# Designing a Minibinder Against 4a-Hydroxytetrahydrobiopterin Dehydratase: One Change at a Time

Target, a 4a-hydroxytetrahydrobiopterin dehydratase from Flavobacteriales: MSTSKGWSEEQGRLRKELNFKNFEMAVDYINKVAQLAEQHNHHPKIINTYNQVNLELWTHDENAITELDWKLAKAIDELDVNFE

Starting binder, a 93-residue minibinder: GPPEVEVEFDFSKATAEFGKKIIEVFAADGFDVKTIKKILKLVLDADKVKLYKLKDGSFILIATKGDITRKYTIRFDKNGYPTIILEIKKNSQ

Here is the predicted structure of the unmutated complex.
Amino acid sequence: MSTSKGWSEEQGRLRKELNFKNFEMAVDYINKVAQLAEQHNHHPKIINTYNQVNLELWTHDENAITELDWKLAKAIDELDVNFE
Amino acid sequence: GPPEVEVEFDFSKATAEFGKKIIEVFAADGFDVKTIKKILKLVLDADKVKLYKLKDGSFILIATKGDITRKYTIRFDKNGYPTIILEIKKNSQ
């Protein structure tokens, strides 16, 4: 079971924090996010601290949030709804 | 700076040596096998994996599959809990 605080906009980045029951679930989750990022050819920074995951999305060439970031964020939200 | 340890594995071959070497490298710093095995799950589907142990005690795993490279920077706190930073790059420039 995971929990999240939704996306926030901070300093030109979208940020989302998720907390998992244990490290194994957090690791499984970051692998799935990585797969989505690869499919979208748009890559977040993913930070896992034990059972917590922090995601940061931005468009590096623009040094800002773009529609590509929101598109990936939406895909991640759909993943999060179905993540065990 | 230059790594303290550098290891490369090609997963198109037998992978038992990879598991043993990874455990040996992490266990030298006192980390439990259970945590090490969970970290190994990050790279099980890669074609090739490089492991670096840096002088500051952090580890870098670089996993390549096709034209995608995943770089994991792994650091453990004083209680043995990992922090993992994952960066993904497409190698086609």
């Amino acid at each position: 079971m995971s929990t999240s605080k939704g996306w926030s906009e901070e300093q030109g980045r979208l940020r989302k924090e998720l907390n998992f029951k244990n490290f194994e679930m957090a690791v499984d989750y970051i692998n799935k996010v990585a797969q989505l990022a690869e499919q979208h050819n748009h890559h977040p920074k993913i930070i896992n601290t034990y059972n917590q995951v922090n995601l940061e999305l931005w468009t590096h060439d623009e040094n800002a949030i773009t529609e590509l970031d929101w598109k990936l964020a939406k895909a991640i939200d759909e993943l999060d709804v179905n993540f065990e | 700076g230059p790594p303290e340890v550098e290891v490369e594995f090609d997963f198109s071959k037998a992978t038992a040596e990879f598991g043993k070497k990874i455990i040996e490298v992490f266990a030298a710093d006192g980390f439990d096998v259970k945590t090490i095995k969970k970290i190994l799950k990050l790279v099980l589907d890669a074609d090739k994996v490089k492991l670096y142990k840096l002088k500051d005690g952090s580890f870098i795993l670089i996993a390549t599959k096709g034209d995608i490279t995943r770089k994991y920077t792994i650091r453990f706190d004083k209680n043995g809990y990992p922090t993992i930073i994952l960066e993904i790059k497409k190698n086609s420039q």

The enzyme helps to recycle the cofactor tetrahydrobiopterin. The site on the target combined two surfaces. One was helical, with greasy residues (Phe23, Val27, Ile30, Ala34) beside acidic ones (Glu24, Asp28, Glu38). The other was a strand, Lys45 to Thr49, flanked by loop residues Asn41, His43, Pro44 and Tyr50.

In the starting model, binder helix 2 lay on the target's helical surface through Lys38, Lys41 and Leu42. Binder strand 5 ran along the target strand, with backbone hydrogen bonds from Pro82, Ile84 and Leu86 to target Tyr50, Asn48 and Ile46. Binder Arg70 formed a salt bridge with target Glu38.

The structures are models and the outcomes are computed from them; no binding has been measured. Each mutant was compared with the parent, meaning the best design so far.

## 1. K65R

Lys65 sat on binder strand 3 and made no steady contact with the target. The change kept the positive charge but swapped lysine for the larger arginine.

The mutant outperformed the parent in silico and became the new parent. Arg65 made no steady contact either, so the contacts do not explain the gain.

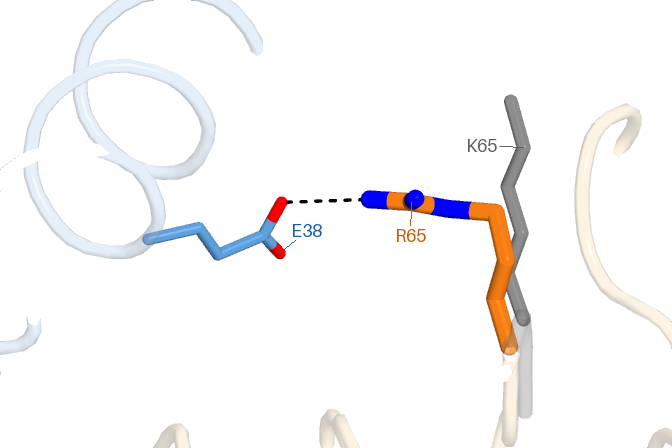
K65R in close-up, with the old side chain in gray, the new one in orange and target residue Glu38 in blue. Dashes in these pictures mark polar contacts in a single prediction; the description keeps to bonds found in a majority of the models.

## 2. I88M

Ile88, on binder strand 5, packed against target Ala34 and His43. The change replaced a branched greasy side chain with a longer, more flexible one.

Predicted binding was weaker, and the parent stayed. Met88 touched the same two target residues, so the contacts leave the drop unexplained.

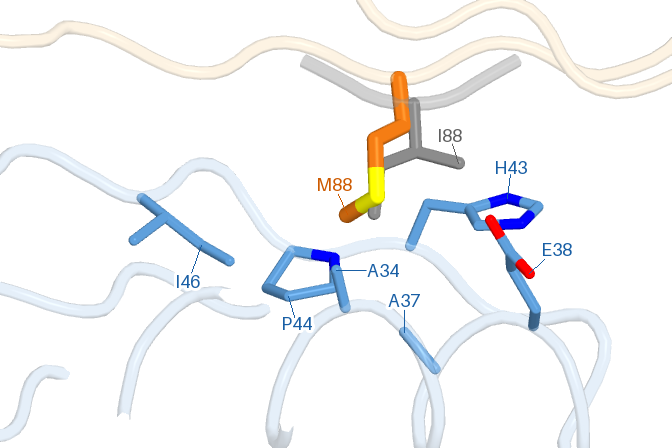
I88M in close-up, with target residues including Ala34, His43 and Pro44.

## 3. K38N

Lys38, on binder helix 2, lay against target Phe23 and Glu24. The change gave a shorter, uncharged polar side chain.

This mutant outperformed the parent in silico and replaced it. Asn38 kept both contacts. Nearby, the backbone of binder Lys41 gained a hydrogen bond to target Asn31, and binder Pro82 now packed against target Tyr50. These additions may account for the gain, even though a positive charge near Glu24 was given up.

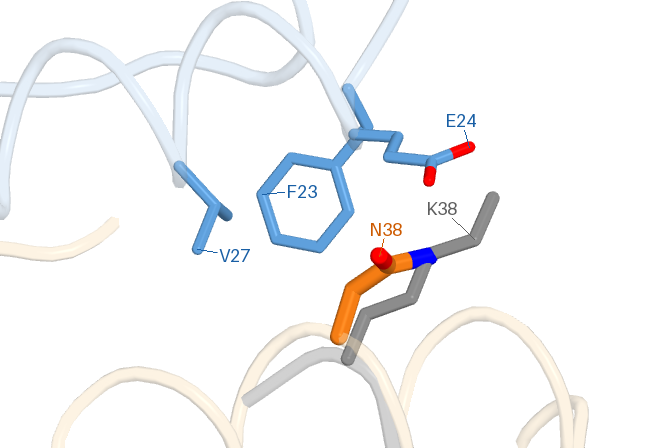
K38N in close-up, with target residues Phe23, Glu24 and Val27.

## 4. K41G

Lys41, also on binder helix 2, formed a salt bridge with target Glu24, and its backbone hydrogen-bonded to target Asn31. The change removed the side chain altogether.

The mutant underperformed in silico, and the parent stayed. Gly41 made no steady contact, and binder Pro82 lost its packing on target Tyr50. The likely reason is that glycine has no charge to offer Glu24.

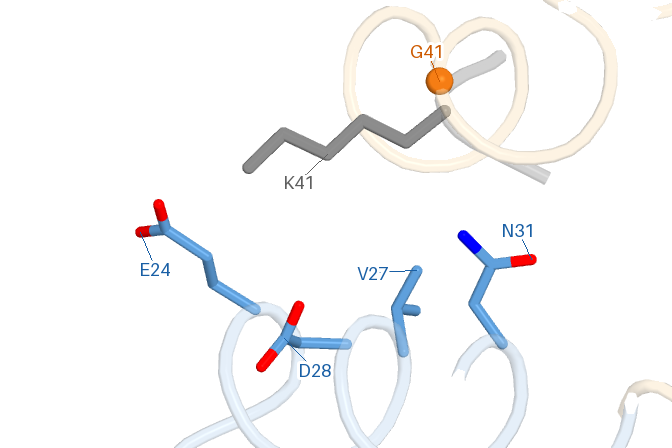
K41G in close-up, with target residues Glu24, Val27, Asp28 and Asn31.

## 5. I88M and K90R

This mutant paired I88M with a second change on binder strand 5. Ile88 packed on target Ala34 and His43, while Lys90 only grazed target Asn41 and His43.

Predicted binding was stronger than the parent's, so both changes were carried forward. Met88 now reached target Pro44 as well. The side chain of Arg90 hydrogen-bonded to the backbone of target Glu38 and to Asn41, and also packed on Asn41. Binder Lys41 gained packing on target Val27. Since I88M alone had scored worse in an earlier parent, arginine or the pairing may have mattered, but K90R was never tried alone.

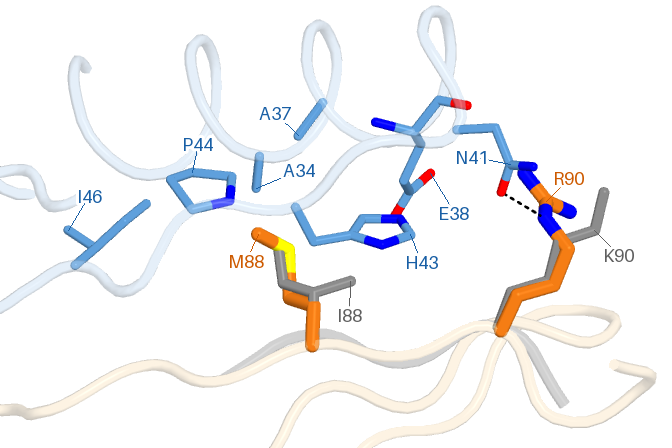
I88M and K90R in close-up, with target residues including Glu38, Asn41, His43 and Pro44.

## 6. D10Y and K20Q

Asp10, on binder strand 1, and Lys20, on binder helix 1, both lay away from the target. The changes put an aromatic ring at 10 and a neutral amide at 20.

The pair underperformed in silico, and the parent stayed. Neither new residue reached the target, though binder Leu42 lost its packing on target Ile30. The contacts do not show why residues so far off had this effect.

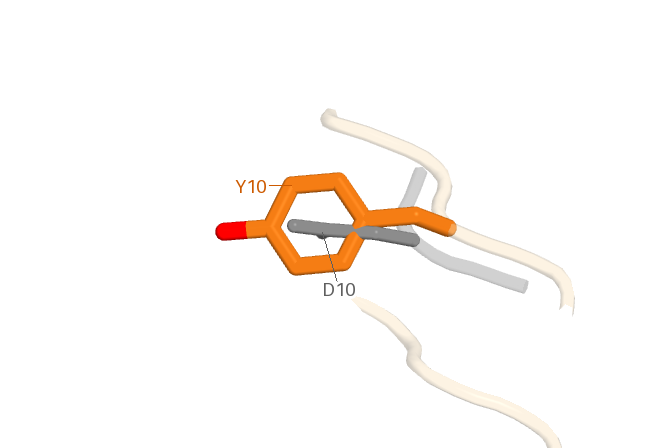
D10Y and K20Q in close-up, with no target residue close enough to be drawn.

## 7. N38K

Asn38, on binder helix 2, packed on target Phe23 and Glu24. This change put back the starting lysine, now in a parent that also carried Met88 and Arg90.

Predicted binding was far weaker, and the parent stayed. Lys38 touched the same two residues, but the backbone hydrogen bond from binder Lys41 to target Asn31 disappeared, as did the packing of binder Leu42 on target Ile30. As in mutant 3, the difference appeared in the neighbors, which may be where lysine did its harm.

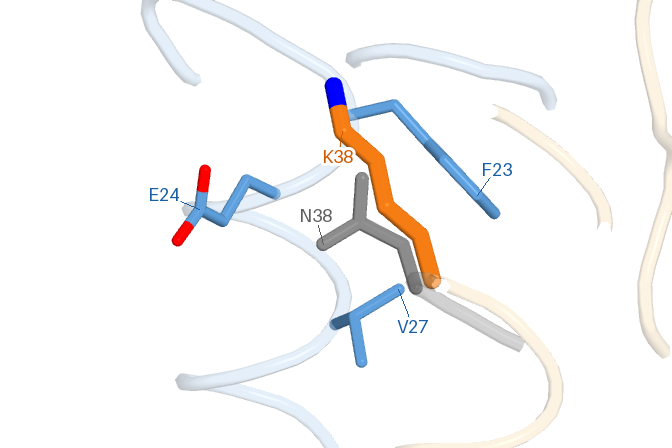
N38K in close-up, with target residues Phe23, Glu24 and Val27.

## 8. Y81N

Tyr81, on binder strand 5, packed on target Tyr50. The change traded an aromatic ring for a small polar side chain.

The mutant performed about as well as the parent in silico, and the parent stayed. Asn81 still packed on Tyr50, which suggests that an aromatic ring was not needed here.

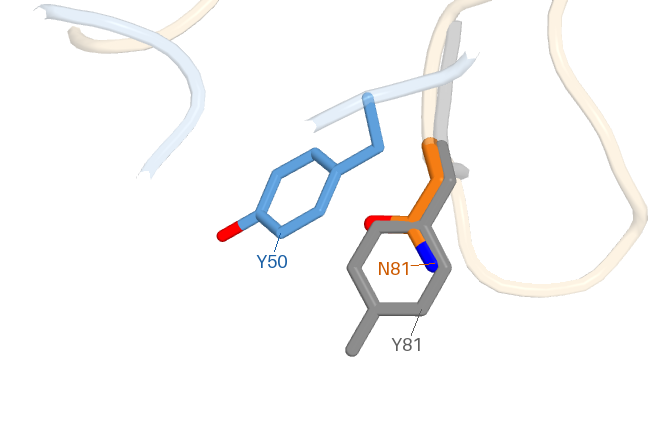
Y81N in close-up, with target residue Tyr50.

## 9. M88Q and R90L

Met88 packed on target Ala34, His43 and Pro44. Arg90 hydrogen-bonded to target Asn41 and the backbone of Glu38. The changes made position 88 polar and position 90 greasy.

This double mutant fell far below the parent in silico, and the parent stayed. Neither new side chain kept a steady contact, and binder Ile85 lost its packing on target Lys45. Leucine's side chain cannot hydrogen-bond, which probably contributed, but the two effects cannot be separated.

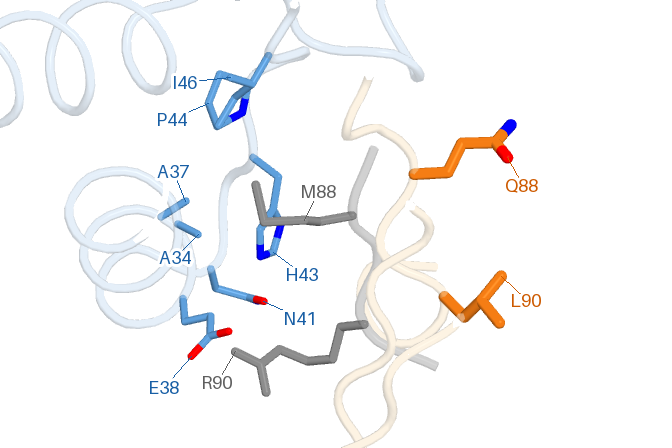
M88Q and R90L in close-up, with target residues including Ala34, Glu38, Asn41 and His43.

## 10. K89N

Lys89, on binder strand 5, made only slight contact with target His43. The change shortened the side chain and removed its charge.

Predicted binding was essentially unchanged, and the parent stayed. Asn89 made the same slight contact, so there was probably little to lose.

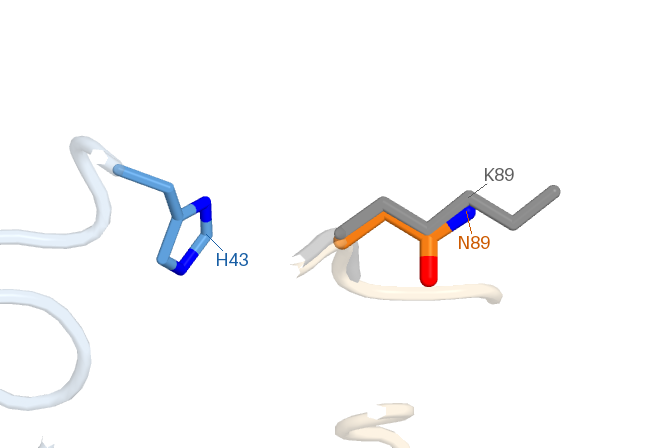
K89N in close-up, with target residue His43.

## 11. K20Q

Here the helix 1 change from mutant 6 was tried alone. Lys20 made no steady contact with the target.

The mutant matched the parent in silico, and the parent stayed. Gln20 made no contact either. The drop in mutant 6 therefore probably came from D10Y, or from the two changes together.

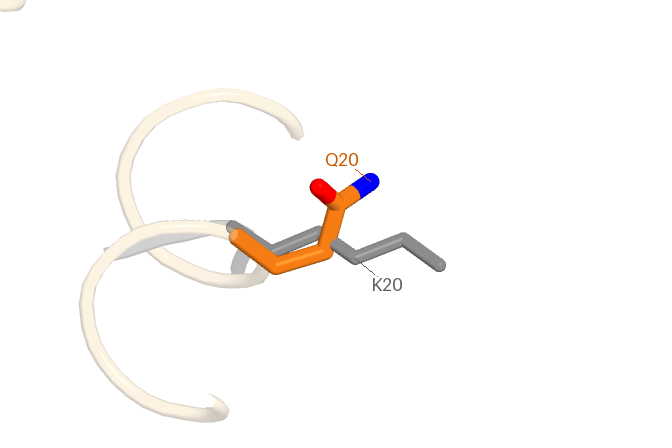
K20Q in close-up, with no target residue close enough to be drawn.

## 12. R65M and M88D

In the current parent, binder Arg65 formed a salt bridge with target Glu38, and Met88 packed on target Ala34, His43 and Pro44. The changes removed a positive charge at 65 and added a negative one at 88.

Predicted binding was far weaker, and the parent stayed. Met65 made no steady contact. Asp88 kept only His43 and sat near Glu38, which has the same charge. Binder Arg70 also lost its salt bridge with Glu38. A few new contacts formed elsewhere, without rescuing the mutant. Unfavorable charge around Glu38 is the likely reason, with the blame not divisible between the changes.

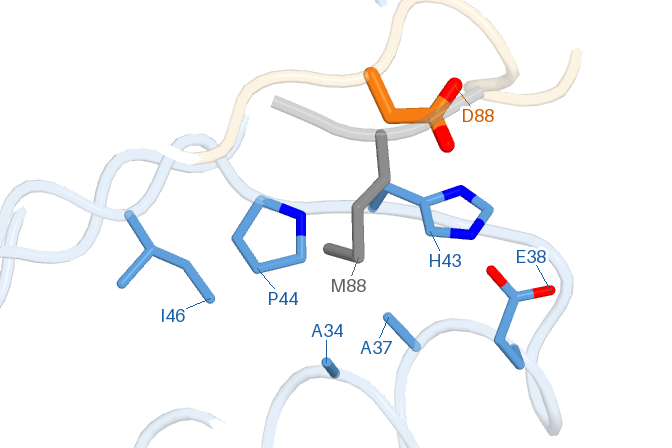
M88D in close-up, with target residues including Ala34, Glu38, His43 and Pro44.

## 13. L42M

Leu42, on binder helix 2, packed on target Val27 and Ile30. The change kept the position greasy but altered its shape.

The mutant underperformed in silico, and the parent stayed. Met42 kept Val27 but lost Ile30, and binder Lys41 lost both its packing on Val27 and its backbone hydrogen bond to target Asn31. Since both side chains are greasy, shape was probably what mattered.

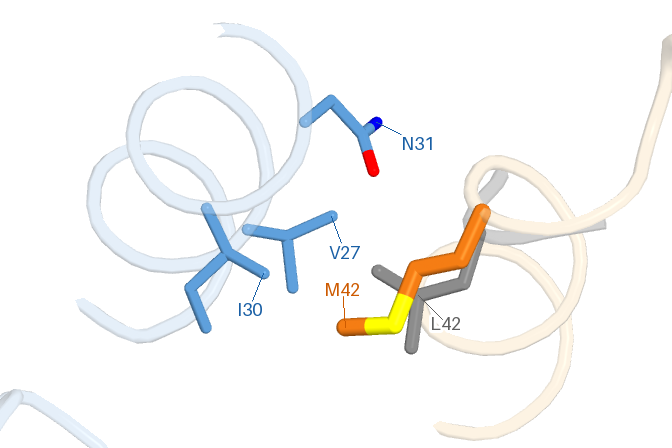
L42M in close-up, with target residues Val27, Ile30 and Asn31.

## 14. Q93N

Gln93, the binder's last residue, sat in a loop without steady target contact. The change shortened the side chain and kept its amide.

Predicted binding stayed about level, and so did the parent. Asn93 made no contact either, in keeping with a position outside the interface.

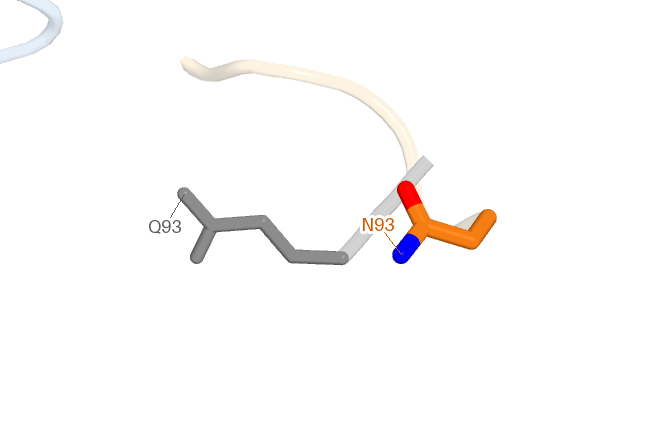
Q93N in close-up, with the old binder laid onto the new pose and no target residue close enough to be drawn.

## 15. Y81N and T83V

Y81N returned with a second change on binder strand 5. Tyr81 packed on target Tyr50, and Thr83 lightly touched target Asn48 and Thr49.

In silico, the double mutant was on a par with the parent, which stayed. Asn81 and Val83 kept the same contacts, so these changes probably disturbed little.

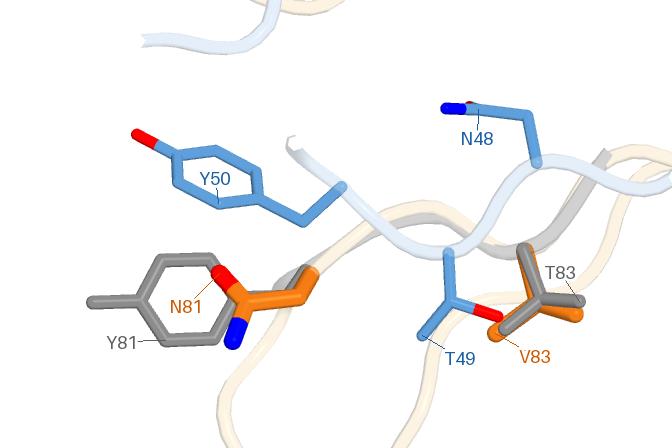
Y81N and T83V in close-up, with target residues Asn48, Thr49 and Tyr50.

## 16. Y81R and K89R

Two strand 5 positions changed to arginine. Tyr81 packed on target Tyr50, while Lys89 made slight contact with target His43.

Predicted binding was again about the same, and the parent stayed. Both arginines kept the old contacts; the added charge at 81 brought no evident new partner.

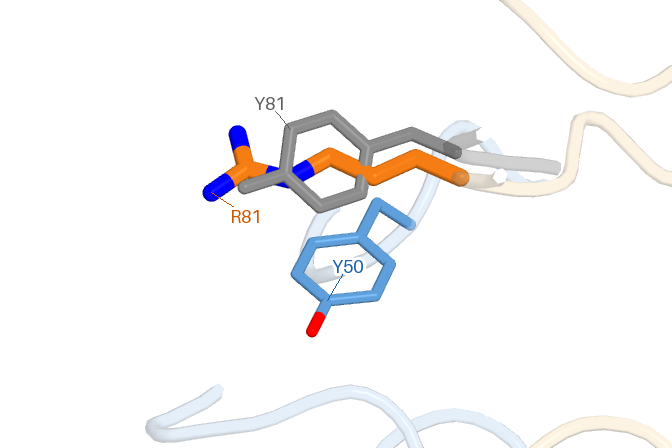
Y81R in close-up, with target residue Tyr50.

## 17. I85F

Ile85, on binder strand 5, packed on target Lys45 and Ile47. The change introduced a bulkier aromatic side chain.

The mutant underperformed in silico, and the parent stayed. Phe85 kept Ile47 but lost Lys45, and binder Leu42 lost target Ile30. The larger ring may have fitted less well.

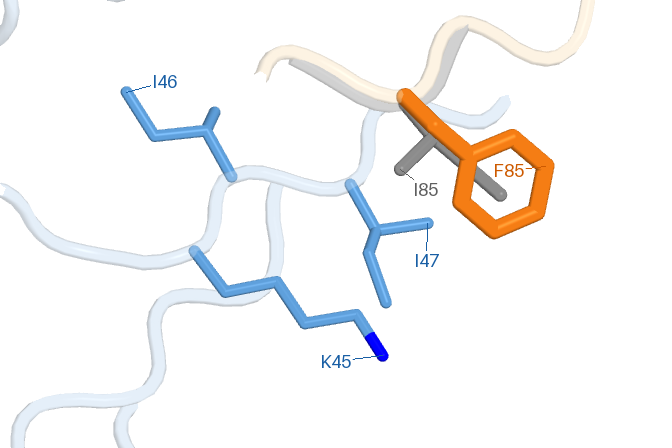
I85F in close-up, with target residues Lys45, Ile46 and Ile47.

## The overall best design

The best design was mutant 5, which carried K38N, K65R, I88M and K90R. Its predicted binding was far stronger than the starting design's.

Final binder: GPPEVEVEFDFSKATAEFGKKIIEVFAADGFDVKTIKNILKLVLDADKVKLYKLKDGSFILIATRGDITRKYTIRFDKNGYPTIILEMKRNSQ

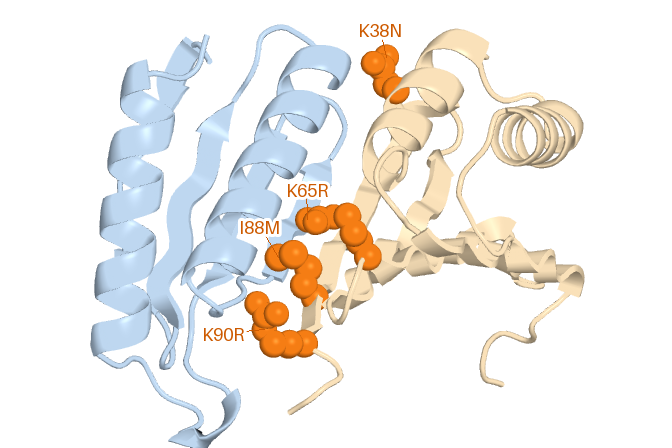
The whole final complex, with the target in pale blue, the binder in pale orange and the side chains that differ from the start as orange spheres.

## What this target wants from a binder

On binder helix 2, the predictions favor a positive side chain at 41, facing target Glu24 and Asp28, and leucine at 42, against Val27 and Ile30. Glycine at 41 and methionine at 42 both scored worse. At 38, asparagine beat lysine in both directions of the swap, although its direct contacts were the same.

On binder strand 5, isoleucine suited position 85 better than phenylalanine. Methionine at 88 and arginine at 90 worked well together, reaching target Ala34, His43, Pro44, Asn41 and Glu38. Methionine alone had not helped in an earlier parent, so the pair is the safer lesson. The backbone pairing with the target strand persisted in the best design, but no change tested it directly.

Around target Glu38, the predictions favor positive charge. Arginine beat lysine at 65 and later formed a salt bridge there, as did Arg70. Avoid bringing in negative charge: aspartate at 88 did badly, though only alongside the loss of Arg65.

Positions 20, 81, 83, 89 and 93 tolerated the changes tried, and so offer freedom more than gain. Distance from the target is no guarantee of safety, however: D10Y remains suspect, for reasons the contacts do not reveal.